The target is the small ribosomal subunit protein bS20 from a Gammaproteobacteria bacterium.

Target sequence: MSSLSRPMANIQSAKKRSRQANSRNALKSSQRASIRTMIKSVEEAINQKDSSKAKDLFASAQKALDKLANKKVLPKNKVARQKSRLSNSIKKLG

Starting nanobody, numbered sequentially along the chain: QVQLQESGGGLVQAGGSLKLSCTASGLFSGFEDVGWFRQIARKKREFVASIDSGDGSTNYLDSVKGRFIISRDDAKNTLYLQMNSLKPEDTAVYYCAARKTVGYLEREEDVDYWGQGTQVTVSS

The predicted pose of the binder on its target:
């Protein structure tokens, strides 16, 4: 009758169960869309193997990511992970 | 290329339950946000639920809160959507969705990778 299983991802904390208030802020949504566009430009330069362009675009994206982390639009650990992933991808271009 | 594959859709009577699954060609832990959208006929795909890959926090469409439960099993590399107390208005094609870049799944534009979709039909 009753289920014995529980969703594992929902056990951690009350903050982990609801982030709707953060996501519905129109200003924060616009800022997240803007940074997404910048990140996609870095990724496109990486796909084209244009190391110089990728490095220049990454410098701008990094500044924007740090600004959003300081404003608490994005969590600091998410920003750090995104920067690390992009940096590593650019490094592999040689 | 990331490929997402849904399963578990079908026909169910109102008040019933279904559990959707989604598998990926890469690890779900490698995405920033993963979740489910649905397309009700002739409308754009609407957000249903998401789960953050970093801290496991969840978000739900208001009309499904308390009825739908998103979860992830990293050992099986599978994303789930448990759908309870289904209503005819939940009838839709359900899509697994993933976002690679920093941020959250909130809108159709936020999605980097889509699944093929699985039909859920709730009869009255």

All structures and binding changes here are computed predictions, not experimental observations.

The binder's Arg99, in CDR3, rests against target Arg36, a like charge. How does Arg99→Leu affect the favourability of binding?

Result: Predicted favourability rises, making this candidate the incumbent. Leu99 only grazes Arg36, and binder Lys100 gains a backbone hydrogen bond with target Arg85. A nonpolar side chain probably suits this spot better than a repelling charge.

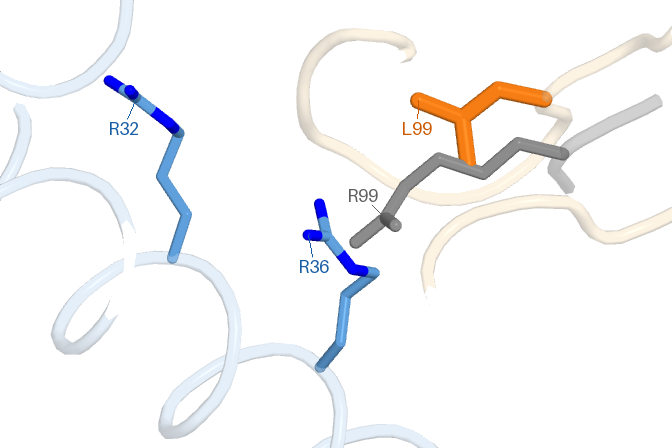
Arg99→Leu near target Arg32 and Arg36, with the old side chain gray, the new one orange and target residues blue. In every panel, a dashed line is a polar contact in that particular model; only those that persist from model to model count as bonds in the text.

Binder Tyr104, also in CDR3, lies against target Arg32, Pro75 and Lys78, while Leu99 brushes Arg36. If the incumbent acquires Leu99→Asp/Tyr104→Asn, which way does binding move?

Result: Sharply downward, the prediction says, with no reliable pose. Losing the aromatic ring may matter, but the two substitutions cannot be judged separately.

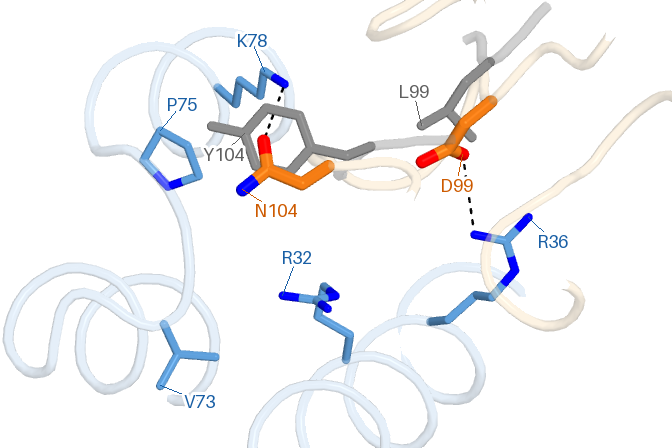
Leu99→Asp/Tyr104→Asn with target Arg32, Arg36, Pro75 and Lys78.

The binder's Glu106, in CDR3, hydrogen-bonds to target Ser29 and forms a salt bridge with Arg32. How does binding shift, if at all, with Glu106→Thr?

Result: Computed binding falls, and the model cannot place the binder confidently. Threonine is short and neutral, so it presumably cannot replace the salt bridge.

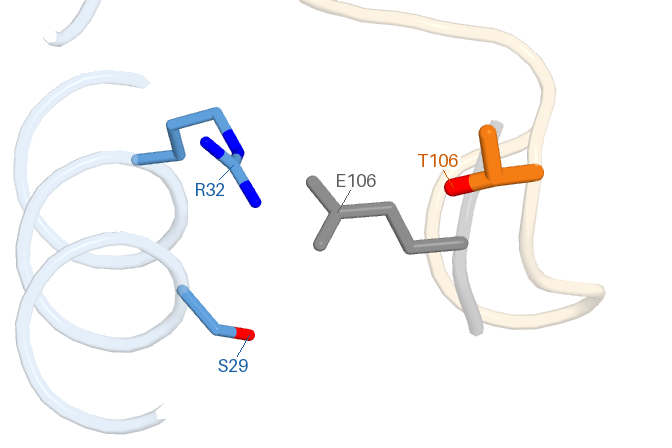
Glu106→Thr with target Ser29 and Arg32.

Binder Val102, in CDR3, nestles against target Leu74, Lys78 and Gln82, with a backbone hydrogen bond to Gln82. Where does Val102→Phe land relative to the incumbent?

Result: Below it in predicted binding, without a dependable pose. The ring may be too bulky for the space valine fills.

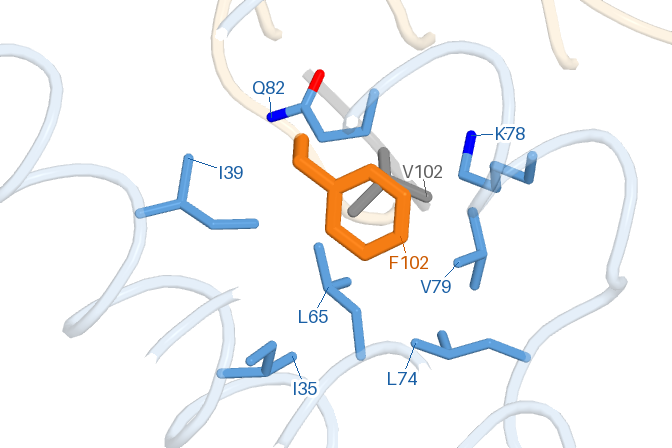
Val102→Phe amid target Leu74, Lys78 and Gln82.

The binder's Arg107, in CDR3, sits near the like charge of target Arg36. Does Arg107→Val weaken the interaction?

Result: No, the modelled interaction tightens, and this becomes the incumbent. The binder repositions, with Val107 against target Ser23 and Arg24. Binder Asp33 and Asp52 gain salt bridges to target Lys78 and Arg81 respectively, while Lys100 loses its bond to Arg85. The benefit may come from the new pose as a whole.

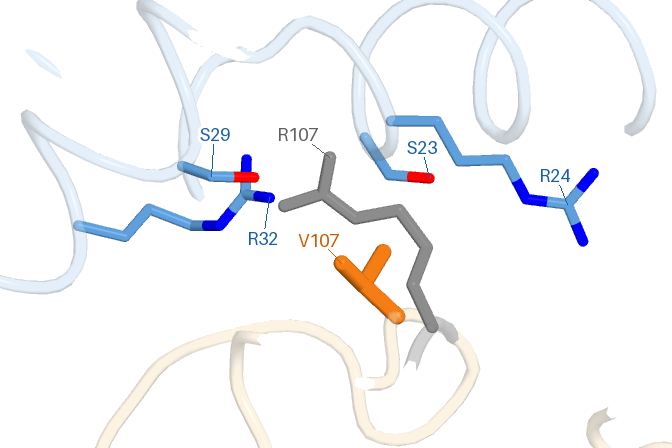
Arg107→Val near target Ser23 and Arg24, with the old binder overlaid on the new pose.

Binder Tyr104 now contacts target Ser23, Arg32 and Pro75. What does Tyr104→Arg do to the favourability of binding?

Result: It goes down in the model. Arg104 still lies against Arg32, but it probably pays for bringing like charges together and for giving up the ring's broad packing surface.

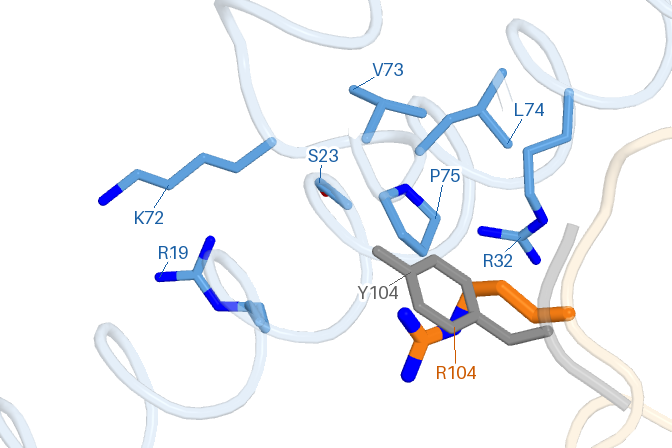
Tyr104→Arg with target Ser23, Arg32 and Pro75.

In the binder, CDR2's Gly54 scarcely reaches target Arg81, and CDR3's Thr101 leans on target Ile39 and Gln82. Should the incumbent acquire Gly54→Asp/Thr101→Leu, which direction would binding take?

Result: Upward, by prediction, and both substitutions are carried forward. Asp54 forms salt bridges with target Lys78 and Arg81, although binder Asp52 loses its bridge to Arg81. Leu101 lies along target Arg36, Ile39 and Lys40. Charge pairing and extra nonpolar contact both plausibly help, but their shares are unknown.

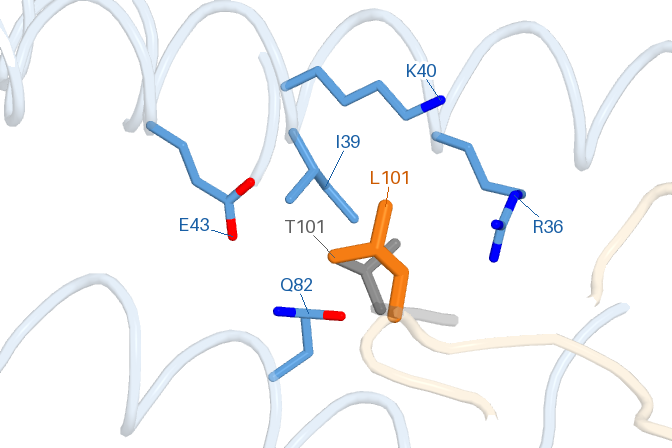
Thr101→Leu with target Arg36, Ile39, Lys40 and Gln82.

Binder Asn59, in CDR2, makes only glancing contact with target Lys16 and Arg19. Can you tell how binding shifts with Asn59→Gln?

Result: Predicted binding hardly shifts, so the incumbent stays. The longer Gln59 settles against Arg19, but this peripheral contact seems to add little.

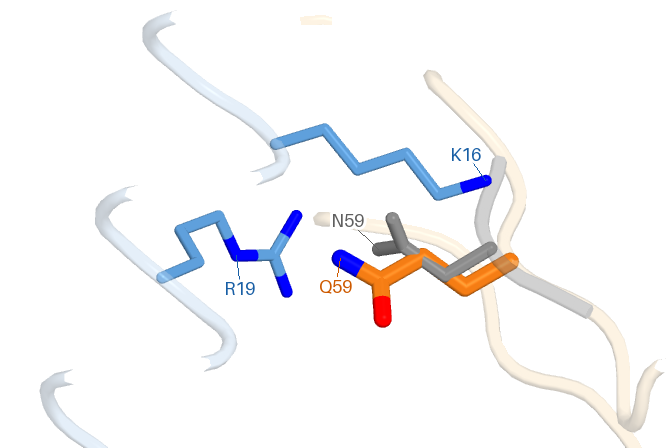
Asn59→Gln with target Lys16 and Arg19.

The binder's Val107 rests on target Ser23. Where does Val107→Arg, which restores the starting residue, land against the incumbent?

Result: Far above it in computed binding, so it takes over. The pose moves again, returning Arg107 to the vicinity of target Arg36. Binder Glu32 regains a backbone hydrogen bond with target Lys78 and Tyr104 packs there again, while binder Asp33 and Ser53 lose their bonds to it. Arg107's own contacts do not explain the gain. With Asp54 and Leu101 now present, the preferred residue here appears to depend on the rest of the interface.

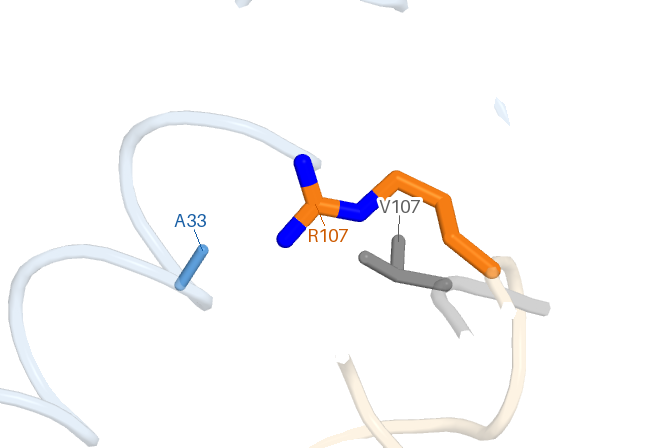
Val107→Arg near target Ala33, with the old binder overlaid on the new pose.

Binder Asn59 now has no lasting target contact, while Val102 fits against target Leu74, Lys78 and Gln82 and makes backbone hydrogen bonds with Arg36 and Gln82. Does Asn59→Trp/Val102→Trp weaken the interaction?

Result: Yes, the predicted interaction weakens greatly, and no trustworthy pose emerges. Crowding at 102 would agree with the phenylalanine candidate, though Trp59 may also contribute.

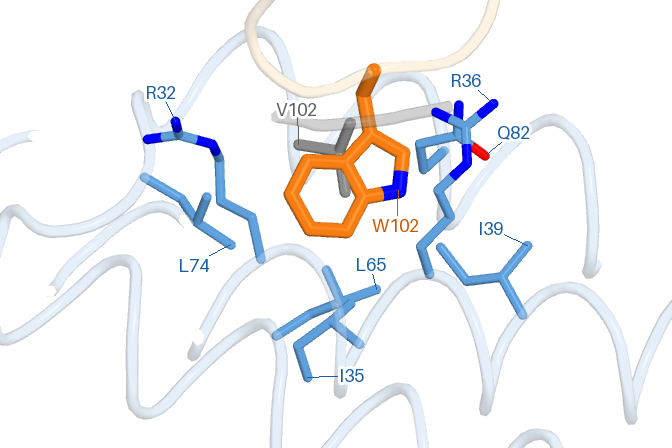
Val102→Trp amid target Ile35, Ile39, Leu74 and Gln82.

Binder Leu99 only skims target Arg36. How is the favourability of binding affected by Leu99→Gln?

Result: It drops steeply in the model. Gln99 touches Arg36 just as lightly, yet binder Glu32 and Asp54 lose their salt bridges to target Lys78, while binder Asp33 gains one. Leucine may help shape the binding loops, so removing the original charge is probably only part of its value.

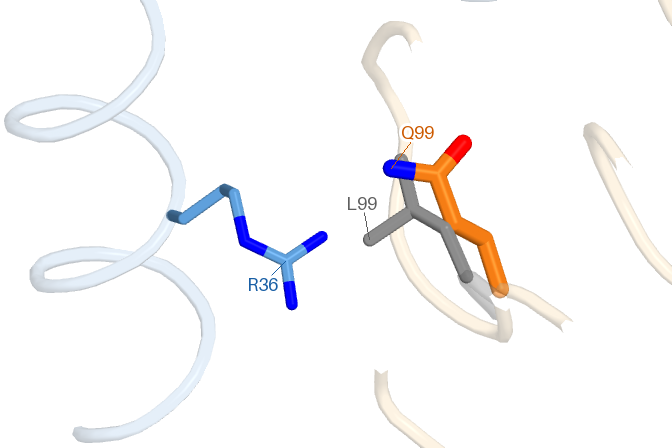
Leu99→Gln beside target Arg36.

The binder's Asp52, in CDR2, forms a salt bridge with target Lys78. Suppose the incumbent acquires Asp52→Trp: which way does binding go?

Result: Far downward, according to the prediction. The pose changes, and Trp52 lies against target Pro75 and Lys78. Bulky packing appears to be a poor replacement for charge pairing here.

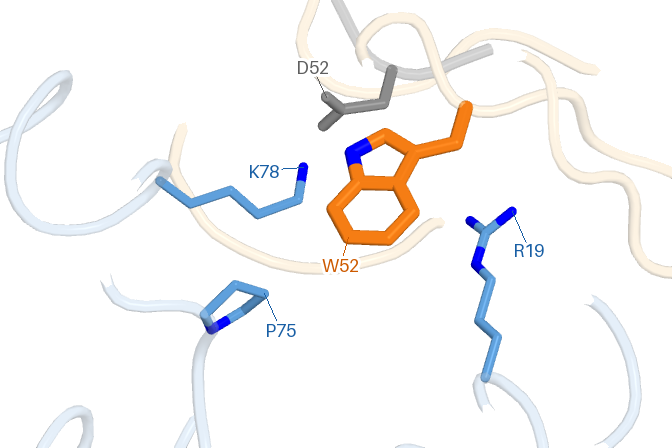
Asp52→Trp with target Arg19, Pro75 and Lys78.

Binder Gly30, in CDR1, is at the edge of contact with target Arg85. What shift in binding, if any, comes with Gly30→Ser?

Result: Essentially none is predicted, and the incumbent remains. Ser30 is equally marginal, probably too far out to matter.

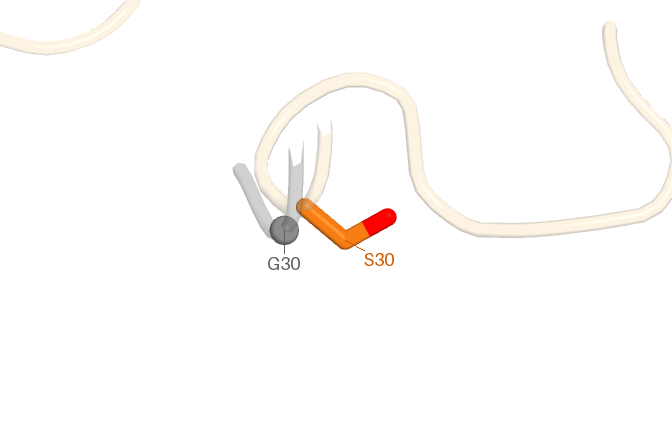
Gly30→Ser, with no target residue near enough to draw.

Binder Val102 still sits against target Leu74, Lys78 and Gln82, with backbone bonds to Arg36 and Gln82. Where does Val102→Leu stand relative to the incumbent?

Result: Far below it in expected binding. Leu102 additionally reaches target Ile39 and Val79, but the backbone bond with Arg36 disappears and binder Leu101 loses contact with Ile39. Even a modestly larger side chain seems to disturb the loop's fit.

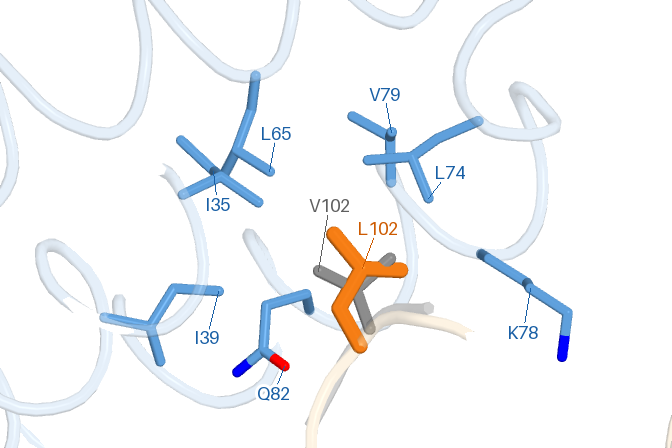
Val102→Leu amid target Ile39, Leu74, Lys78, Val79 and Gln82.

Binder Asp52 pairs with target Lys78, and Asp112, in CDR3, lightly touches target Lys40. Does Asp52→Tyr/Asp112→His weaken the interaction?

Result: Yes, severely in the prediction, leaving the pose uncertain. Both substitutions remove a negative charge near a target lysine. The tryptophan candidate makes position 52 a suspect, but neither change is isolated here.

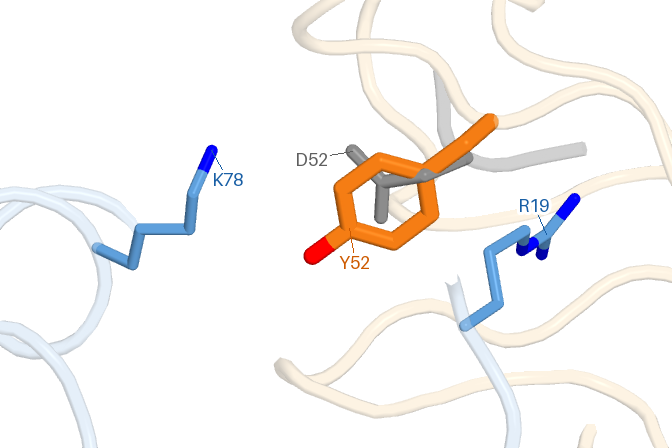
Asp52→Tyr with target Arg19 and Lys78.

Binder Asp54 hydrogen-bonds to target Asn77 and forms salt bridges with Lys78 and Arg81. How does Asp54→Ser affect the favourability of binding?

Result: Computed favourability falls sharply. Ser54 hardly reaches any of those residues, which suggests that the carboxylate is a major anchor.

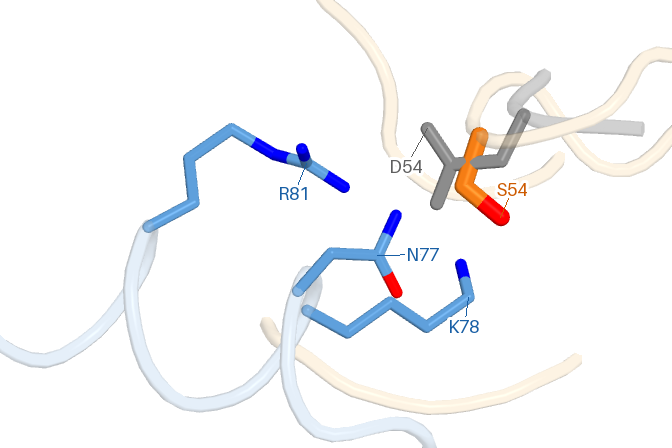
Asp54→Ser with target Asn77, Lys78 and Arg81.

The best design overall carries Gly54→Asp/Arg99→Leu/Thr101→Leu, with Arg107 restored. It is predicted to bind far better than the start, with a confidently modelled interface.

Final sequence: QVQLQESGGGLVQAGGSLKLSCTASGLFSGFEDVGWFRQIARKKREFVASIDSDDGSTNYLDSVKGRFIISRDDAKNTLYLQMNSLKPEDTAVYYCAALKLVGYLEREEDVDYWGQGTQVTVSS

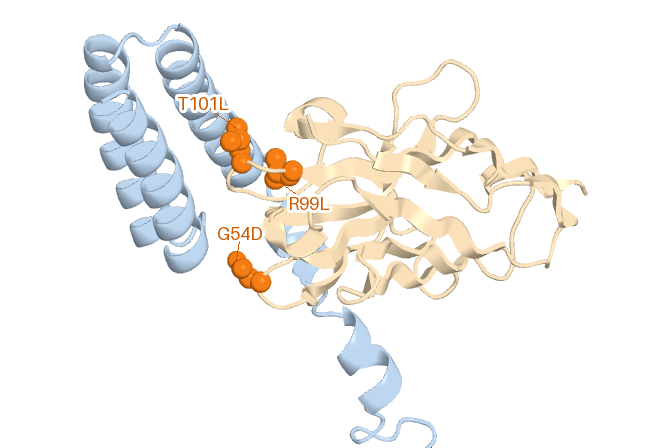
The final complex, with the target pale blue, the binder pale orange and side chains that differ from the start as orange spheres.

The predictions favor a binder that meets this target's positively charged helices with acidic side chains. Binder Asp52 and Asp54 engage target Lys78, with Asp54 also reaching Arg81, and binder Glu106 pairs with target Arg32. Binder Glu32 bridges to target Lys78, Arg81 and Arg85, and binder Asp110 to target Arg36, though neither position was varied.

Between these charges, the predictions favor closely fitted packing: a compact valine at binder position 102 by target Leu74 and Gln82, and tyrosine at 104 against target Arg32 and Pro75. Leucine suits binder position 99 despite little direct contact, and leucine at 101 covers target Ile39, although it was never tested alone.

They disfavor enlarging Val102, removing the acids at 52, 54 or 106, and placing glutamine at 99 or arginine at 104. Small changes at binder positions 30 and 59 make little difference, while the choice at 107 appears to depend on the pose and the other substitutions present.